The target is 30S ribosomal protein S21 from Rhodobacterales, or possibly one domain of it. The site is mostly helical, and it offers a mix of charged, aromatic and small hydrophobic side chains to the binder, a nanobody.

Target sequence: MSVIIKTDAFVTAEVLALVTRERQSALSLREWQHRLAGYGYSLRDTDQGTVLETLPHHVKVCVLPPELCA

Starting nanobody: QWQLVESGGGLVQAGGSLRLSCTASGFTFSDRSMGWYRQTAGNEREWVAFILDDGWTEYADSVKGRFTISRDNAKNTVYLQMNSLKPEDTAVYYCATLPFYRGGRARYDRYWGQGTPVTVSS

Predicted starting complex, target first:
């Protein structure tokens, strides 16, 4: 059974705001990934950039801005 | 059986103030981040502000400095204090849950209220 996340015009911006706030609070990239998992998100590195995904089904939300990953 | 009910809308003159309320039931309110949105006739709904479950806030540029979002978890209520109102703030205002919560999973559903109309006369 697959779960398809229903997105509206606001979801990506709202989730990016959360991701950004959690990056600002995290002391390391590993802490950041742990914090995001607490909200049900994960990061996946690809040749197109770092992809933010929902858990547990890894549904793509967006490609992160590179400056967040530095 | 969740429910979000907005109130506090009405008619106000430009420069005036209104406070909107959104009262929640049927889910654990303190775990949810909440937002306010508005829609004018013939246009798409636009984001106004949100407040995370830990109290951190963010605002659309058009309302920054004039609107304040807040929450009272004991009353299951999120508020929007609207000051220095302009005619362009005229819209139906909606509250909604954000697509995440601190419970360790992304939310796949968004809960919307029914809306409360605000009219700002010049």
């Amino acid at each position: 059974m697959s779960v398809i996340i229903k997105t509206d015009a606001f979801v990506t911006a709202e989730v990016l705001a959360l991701v950004t706030r959690e990056r600002q609070s995290a002391l390391s990239l590993r802490e950041w990934q742990h914090r995001l998992a607490g909200y049900g998100y994960s990061l996946r590195d690809t040749d197109q950039g770092t992809v933010l995904e929902t858990l547990p089904h890894h549904v793509k939300v967006c490609v992160l801005p590179p400056e967040l990953c530095a | 059986q969740w429910q979000l009910v907005e109130s506090g809308g009405g008619l106000v003159q430009a420069g005036g103030s209104l406070r909107l309320s959104c009262t929640a039931s049927g889910f654990t309110f303190s775990d949810r981040s909440m937002g306010w949105y508005r829609q004018t006739a013939g246009n798409e709904r636009e984001w106004v502000a949100f407040i995370l479950d830990d109290g951190w806030t963010e605002y659309a540029d058009s309302v920054k400095g004039r609107f304040t979002i807040s929450r009272d978890n004991a009353k299951n209520t999120v508020y929007l204090q609207m000051n220095s109102l302009k005619p362009e703030d005229t819209a139906v205002y909606y509250c909604a849950t954000l697509p995440f919560y601190r419970g360790g999973r992304a939310r796949y559903d968004r809960y919307w209220g029914q809306g409360t109309p605000v009219t700002v006369s010049s």

All structures and outcomes here come from computation rather than measurement. Residues are numbered sequentially along each chain, not by an antibody scheme. Each step edits the working design, the best nanobody so far, and is compared with it.

## Step 1: Gly104

Alanine in place of Gly104, in CDR3, is computed to be unfavorable, so the starting design stays. The glycine's backbone hydrogen-bonds to the backbone of target Gly38. A methyl group may hinder that close approach, though the variant cannot be placed reliably enough to tell.

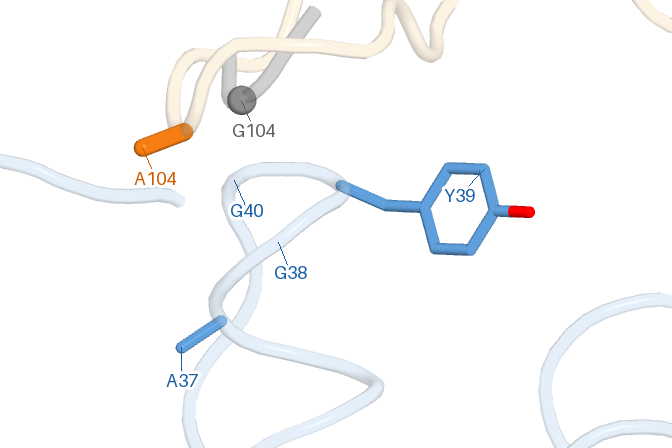
Alanine in place of Gly104 near target Gly38 and Tyr39, with the old residue in gray, the new in orange and the target in blue. These views use one predicted model apiece and draw its polar contacts as dashes; the text counts only contacts that most of the models share.

## Step 2: Trp56 and Arg102

With tyrosine in place of Trp56 in CDR2 and threonine in place of Arg102 in CDR3, predicted affinity decreases sharply. The tryptophan rests against target Arg21, while the arginine lies along target Tyr39 and hydrogen-bonds to it. Both replacements are smaller and may fall short of these partners, but their contacts are uncertain. Neither is kept.

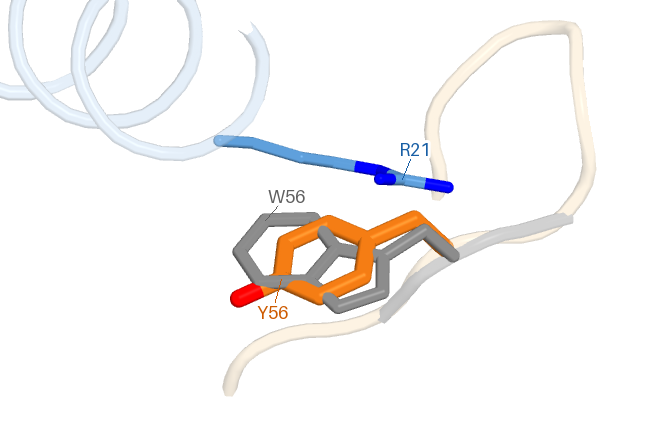
Tyrosine in place of Trp56 beside target Arg21, overlaid on the earlier pose.

## Step 3: Ala106 and Arg110

Phenylalanine in place of Ala106 and histidine in place of Arg110, both in CDR3, are strongly disfavored by the calculation. Ala106 touches target Tyr41 and Thr54, and Arg110 forms salt bridges with target Asp8 and Glu14. No dependable structure emerges, so crowding by phenylalanine and the loss of charge with a mostly neutral histidine are both possible causes.

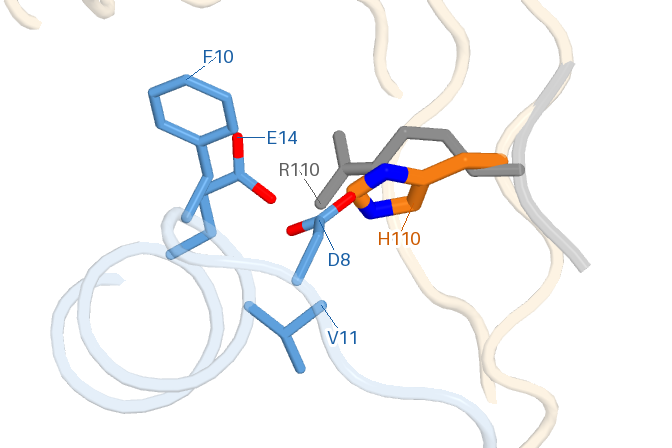
Histidine in place of Arg110 near target Asp8 and Glu14, overlaid on the earlier pose.

## Step 4: Trp56 and Arg105

Given tyrosine in place of Trp56 and glycine in place of CDR3's Arg105, the modelled interaction gets weaker. Trp56 leans on target Arg21, whereas Arg105 only grazes target Tyr39 and Gly40. The variant's placement is unclear, and either a smaller ring or a floppier loop could be responsible.

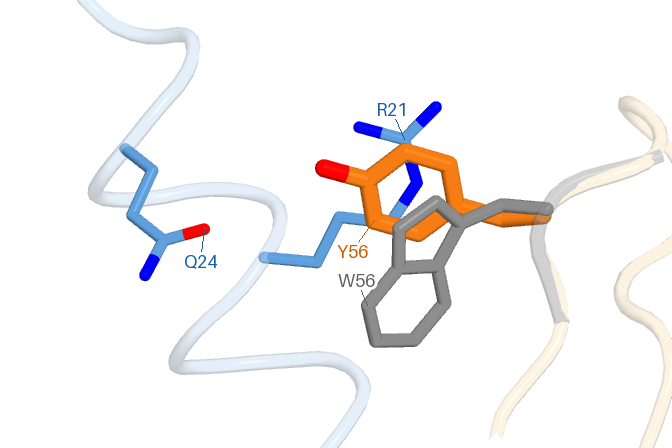
Tyrosine in place of Trp56 near target Arg21 and Gln24, overlaid on the earlier pose.

## Step 5: Glu58 and Phe100

With leucine in place of Glu58 in CDR2 and leucine in place of Phe100 in CDR3, predicted affinity increases greatly. This becomes the working design.

Glu58 hardly reaches target Ala17, but Leu58 settles against it, a nonpolar partner for a methyl group. Phe100 spans target Glu14, Val15, Leu18, Tyr39 and Tyr41, while Leu100 keeps only Tyr39. The nanobody also shifts. Its Phe50 gains target Ala13, its Asp53 forms a salt bridge with target Arg21, and its Asp54 presses against that same arginine, while its Arg45 leaves target Phe10. A better-seated CDR2 may explain the gain, but neither edit can be credited alone.

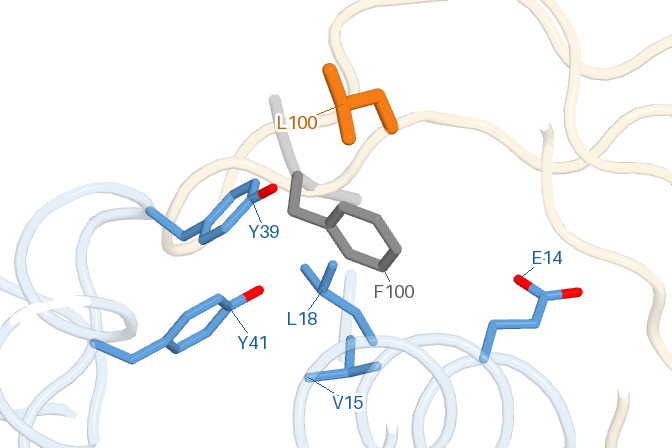
Leucine in place of Phe100 among target Glu14, Val15, Leu18, Tyr39 and Tyr41.

## Step 6: Asp54

Glutamate in place of Asp54, in CDR2, is computed to be very unfavorable. Either acid touches target Arg21 and forms a salt bridge with it, so the differences lie nearby. The nanobody's Trp56 loses its contact with target Ala17 and its hydrogen bond to target Gln24, while its Leu52 picks up Ala17. The extra methylene may preserve the charge pair at the cost of displacing a neighbor.

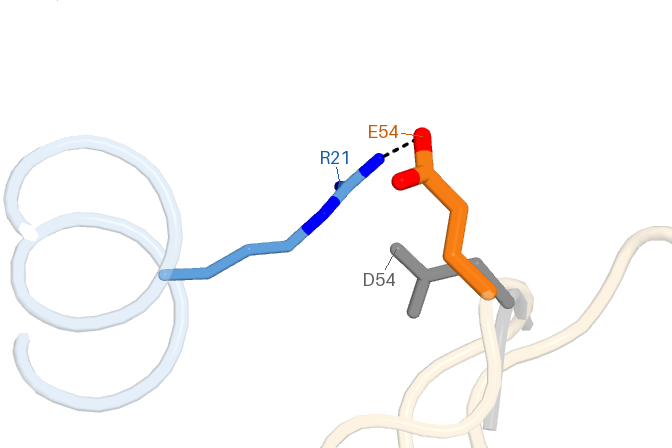
Glutamate in place of Asp54 beside target Arg21.

## Step 7: Arg110

Tyrosine in place of Arg110 makes the modelled interaction much weaker. In the working design, the arginine lies against target Phe10 and forms a salt bridge with target Glu14. Tyrosine's contacts are unresolved. Its ring might suit Phe10, but it has no positive charge for the glutamate, a likely reason for the loss.

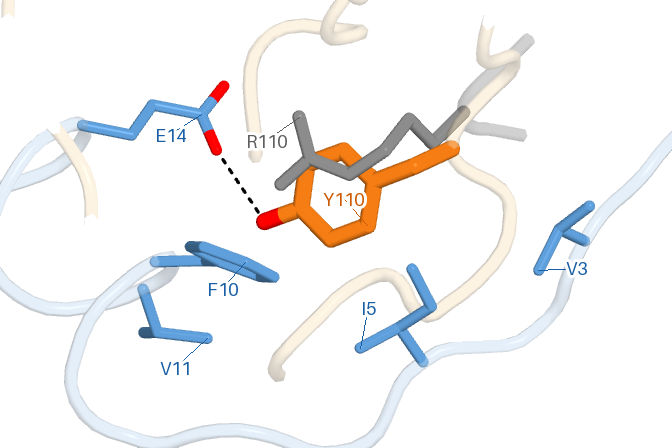
Tyrosine in place of Arg110 near target Phe10, Val11 and Glu14.

## Step 8: Arg102 and Arg110

Proline in place of Arg102, together with tyrosine in place of Arg110, is heavily disfavored by the calculation. Arg102 now touches target Tyr39 and hydrogen-bonds to the backbone of target Gly38, a bond proline cannot donate. The variant has no trustworthy structure, and since Tyr110 is very costly alone, proline's share is unknown.

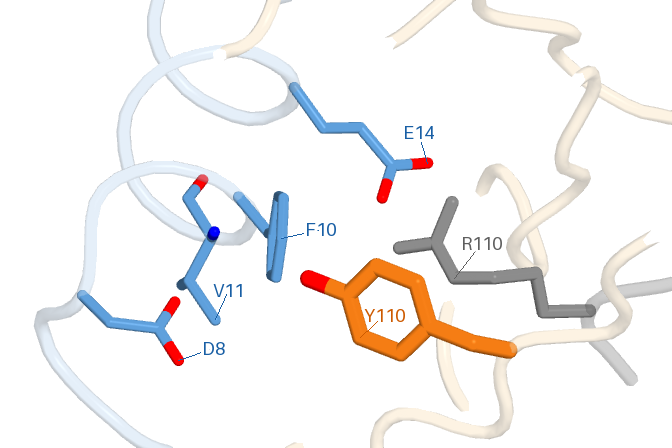
Tyrosine in place of Arg110 near target Asp8, Phe10 and Glu14.

## Step 9: Asp54 and Tyr101

Leucine in place of Asp54 and methionine in place of CDR3's Tyr101 bring a large decrease in predicted affinity. Leucine cannot keep the salt bridge to target Arg21. Tyr101 covers target Val11, Glu14 and Val15, hydrogen-bonding to Glu14 and, through its backbone, to target Tyr41. With the new arrangement uncertain, either edit could be at fault.

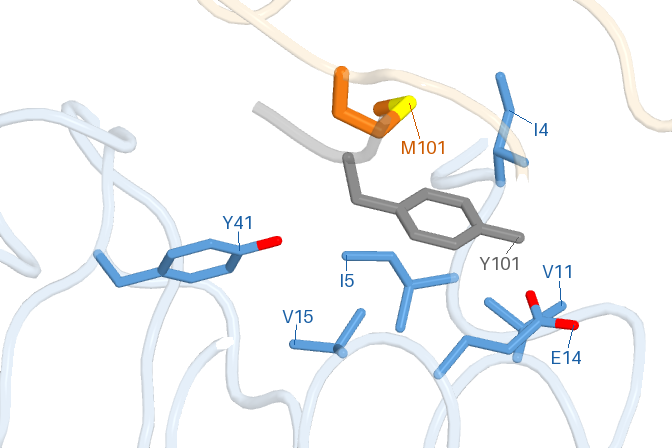
Methionine in place of Tyr101 near target Val11, Glu14 and Val15, overlaid on the earlier pose.

## Step 10: Leu98

With tyrosine in place of Leu98, near the start of CDR3, the modelled interaction gets far weaker. The leucine sits against target Glu14, which several other nanobody side chains also surround. A bulky ring may not fit there, although no reliable structure shows this.

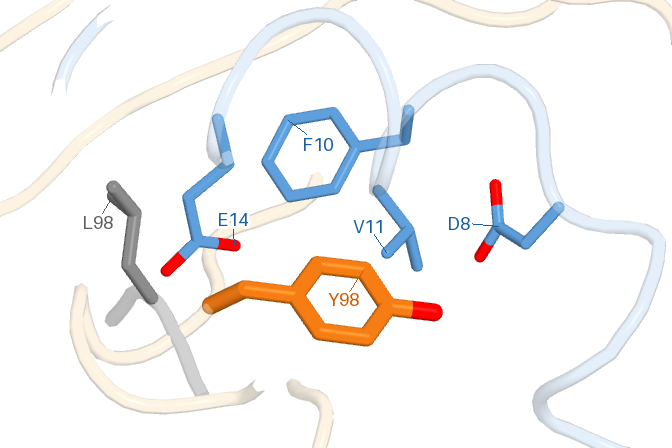
Tyrosine in place of Leu98 near target Phe10, Val11 and Glu14.

## Step 11: Leu52 and Arg105

Isoleucine in place of CDR2's Leu52, paired with tyrosine in place of Arg105, is computed to be highly unfavorable. Leu52 contacts target Arg21, and Arg105 merely brushes target Met1. The variant's own contacts are undetermined, and the old ones do not explain so large a loss.

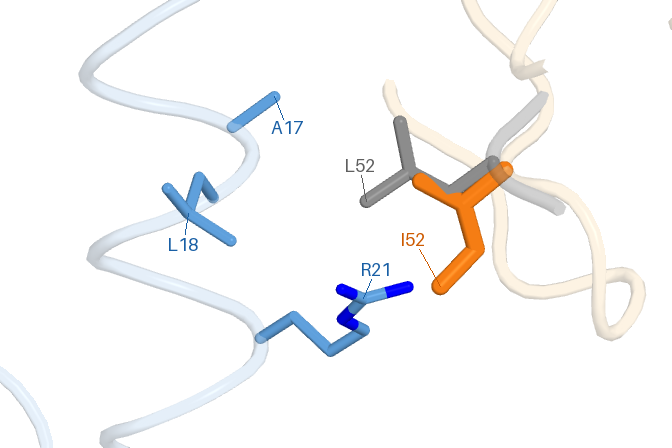
Isoleucine in place of Leu52 near target Ala17, Leu18 and Arg21, overlaid on the earlier pose.

## Step 12: Trp56 and Arg110

This step puts tyrosine in place of Trp56 and proline in place of Arg110, and predicted affinity decreases steeply. Trp56 now stretches across target Ala17, Thr20, Arg21 and Gln24, hydrogen-bonding to the last. Tyrosine offers less surface, while proline gives up the salt bridge to target Glu14 and may distort CDR3. Both could matter, but how the variant sits is unclear.

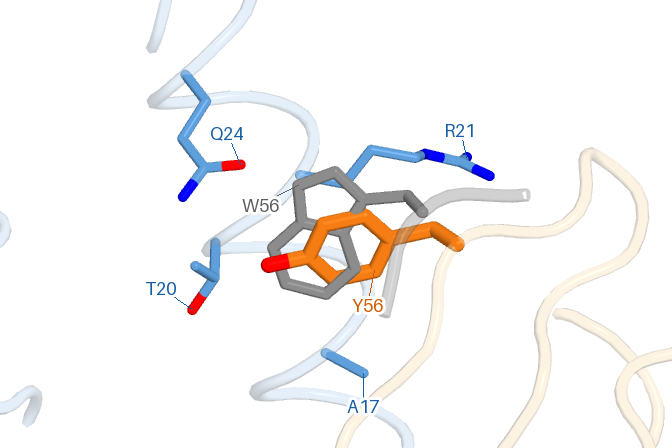
Tyrosine in place of Trp56 near target Ala17, Thr20, Arg21 and Gln24.

## Step 13: Tyr101 and Arg110

Phenylalanine in place of Tyr101 and lysine in place of Arg110 are strongly disfavored by the calculation. Both original residues make polar contacts with target Glu14. Phenylalanine lacks the hydroxyl, and lysine keeps the charge but lacks arginine's flat, hydrogen-bonding guanidinium group. Charge alone may be insufficient at position 110, though a paired edit without a dependable structure cannot establish that.

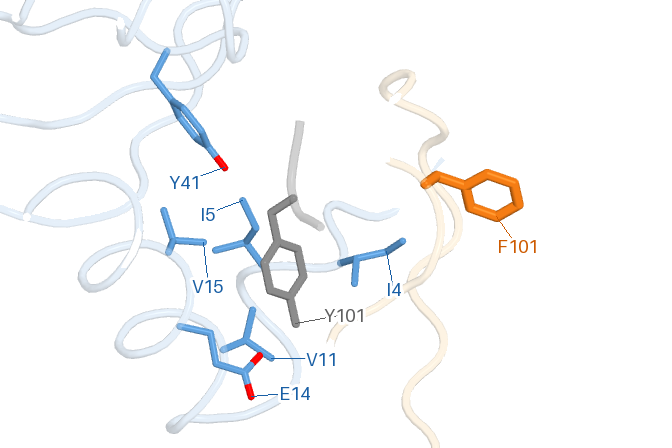
Phenylalanine in place of Tyr101 near target Val11, Glu14 and Tyr41, overlaid on the earlier pose.

## Step 14: Gly103

Alanine in place of Gly103, in CDR3, leaves predicted affinity about the same and is not carried forward. The glycine's backbone hydrogen-bonds to target Tyr39 and Tyr41, while alanine, in a shifted pose, only skims target Gly38 and Tyr39. The nanobody's Tyr101 lets go of target Val11 and Glu14, but its Leu100 gains target Glu14 and Val15, and its Arg45 regains target Phe10. These changes appear to cancel out.

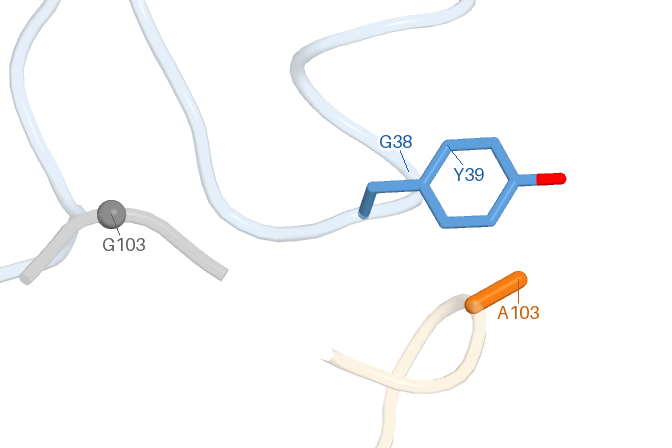
Alanine in place of Gly103 beside target Gly38 and Tyr39, with the old nanobody overlaid on the new pose.

## Step 15: Trp56

Tyrosine in place of Trp56, this time alone, is computed to be unfavorable. It still meets target Thr20, Arg21 and Gln24, but loses target Ala17 and the hydrogen bond to Gln24. Elsewhere, the nanobody's Trp47 and Arg110 come off target Phe10 as its Arg45 moves in, and its Leu52 reaches Ala17. The larger indole seems the better match for this stretch of helix.

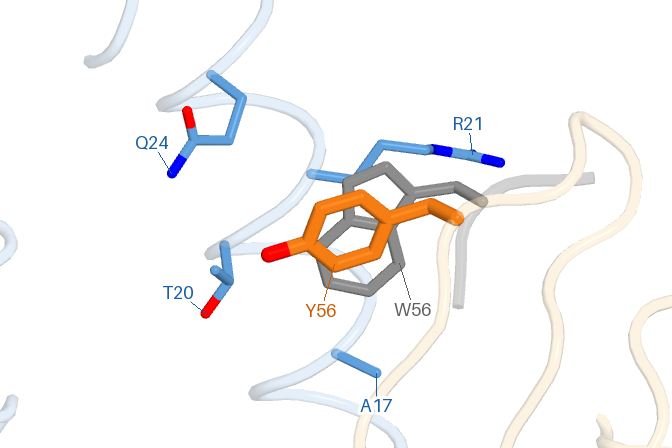
Tyrosine in place of Trp56 alongside target Ala17, Thr20, Arg21 and Gln24.

## Step 16: Phe50

With leucine in place of Phe50, in CDR2, the modelled interaction gets weaker. Phenylalanine covers target Ala13, Glu14 and Ala17, and leucine misses Ala17. The nanobody's Tyr101 also loses its hydrogen bond to Glu14, and its Arg110 leaves target Phe10. Its Leu52 and Arg45 take up Ala17 and Phe10 respectively, apparently without making up for the ring.

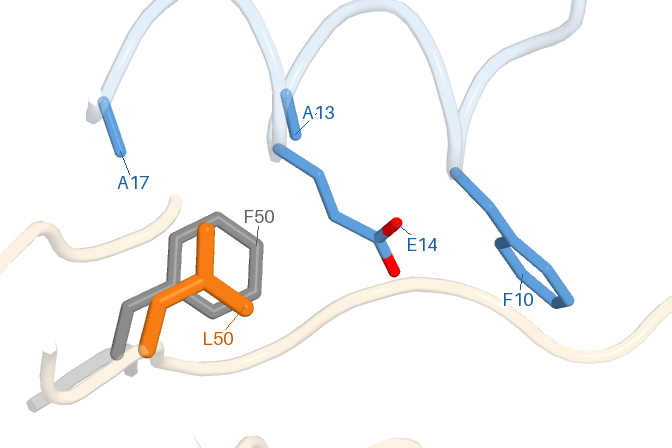
Leucine in place of Phe50 near target Ala13, Glu14 and Ala17.

## Step 17: Asp54

Tyrosine in place of Asp54 decreases predicted affinity by a wide margin. A large neutral ring replaces the short acid that pairs with target Arg21. The new contacts are uncertain, but alongside the glutamate result, this suggests that both charge and length matter here.

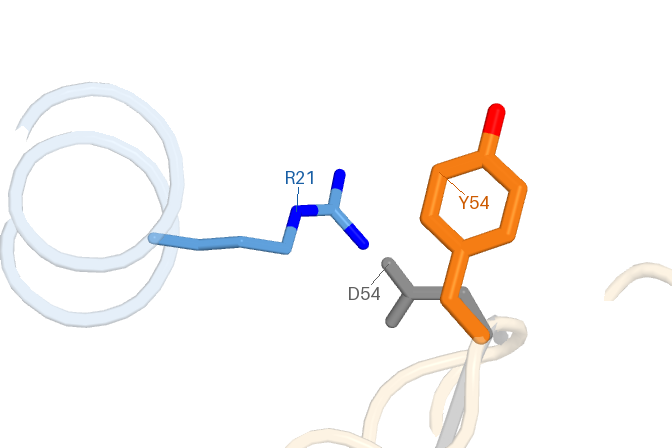
Tyrosine in place of Asp54 beside target Arg21, overlaid on the earlier pose.

## Step 18: Leu52 and Trp56

Valine in place of Leu52 and threonine in place of Trp56 make the modelled interaction much weaker. Both original side chains lie against target Arg21, with the tryptophan also covering the helix around it. Short, branched replacements probably leave that surface bare, though the variant cannot be positioned with confidence.

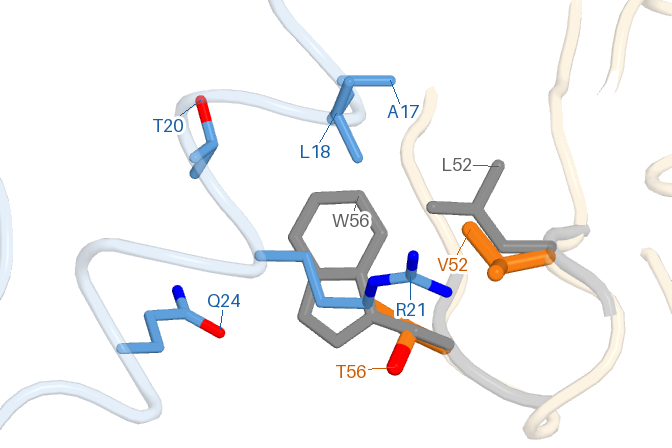
Valine in place of Leu52 and threonine in place of Trp56 near target Ala17, Arg21 and Gln24, overlaid on the earlier pose.

## Step 19: Gly103

Valine in place of Gly103 is favored by the calculation and joins the working design. Where the glycine's backbone bonds to target Tyr39 and Tyr41, valine's bonds to the backbone of target Gly38, and the residue nestles against Gly38 and Tyr39. The nanobody's Leu100 also gains target Val15 and Leu18.

In exchange, its Tyr101 gives up target Val11 and Glu14, hydrogen bond included, and its Glu44 comes near the like-charged target Asp8. Added nonpolar contact seems to outweigh these costs, with valine large enough to engage a surface that alanine only skims.

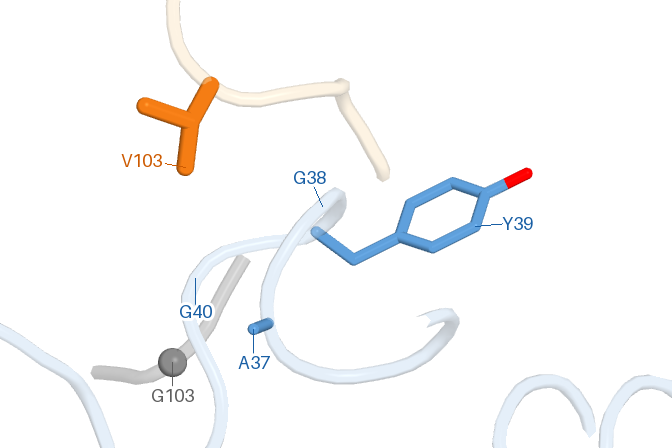
Valine in place of Gly103 near target Gly38 and Tyr39, with the old nanobody overlaid on the new pose.

## The resulting design

The best design overall has leucine in place of Glu58, leucine in place of Phe100 and valine in place of Gly103. Its predicted affinity is far higher than the starting nanobody's, and its interface is modelled with moderate confidence.

Final nanobody: QWQLVESGGGLVQAGGSLRLSCTASGFTFSDRSMGWYRQTAGNEREWVAFILDDGWTLYADSVKGRFTISRDNAKNTVYLQMNSLKPEDTAVYYCATLPLYRVGRARYDRYWGQGTPVTVSS

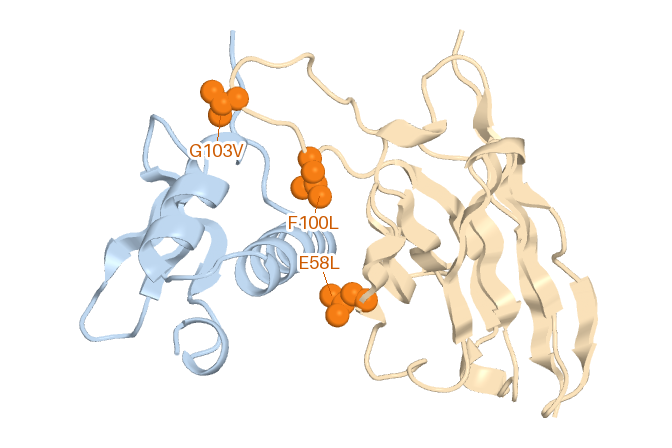
The final complex, with the target in pale blue, the nanobody in pale orange and side chains that differ from the start as orange spheres.

## What this target wants

Around target Arg21, the predictions favor short acids beside large hydrophobic side chains. The binder's Asp53 and Asp54 supply salt bridges, Leu52 flanks the arginine, and Trp56 spans the helix. Around target Ala13 and Ala17, they favor nonpolar cover from the binder's aromatic Phe50, joined by Leu58, whose benefit is seen only together with Leu100.

At target Phe10 and Glu14, the favored arrangement has the binder's framework aromatics Tyr37, Trp47 and Trp112 around the ring, with Arg110, Leu98 and a hydrogen bond from Tyr37 meeting the acid. Elsewhere in CDR3, it has medium-sized aliphatic residues: Leu100 against target Val15 and Leu18, and Val103 against target Gly38 and Tyr39, where the binder's Arg102 also rests on the tyrosine.

The predictions argue against a longer acid or a neutral ring at binder position 54, smaller side chains at 50 and 56, and tyrosine at 98 or 110. They also favor judging each loop glycine separately, since valine is computed to help at 103 while alanine at 104 is disfavored in the starting design.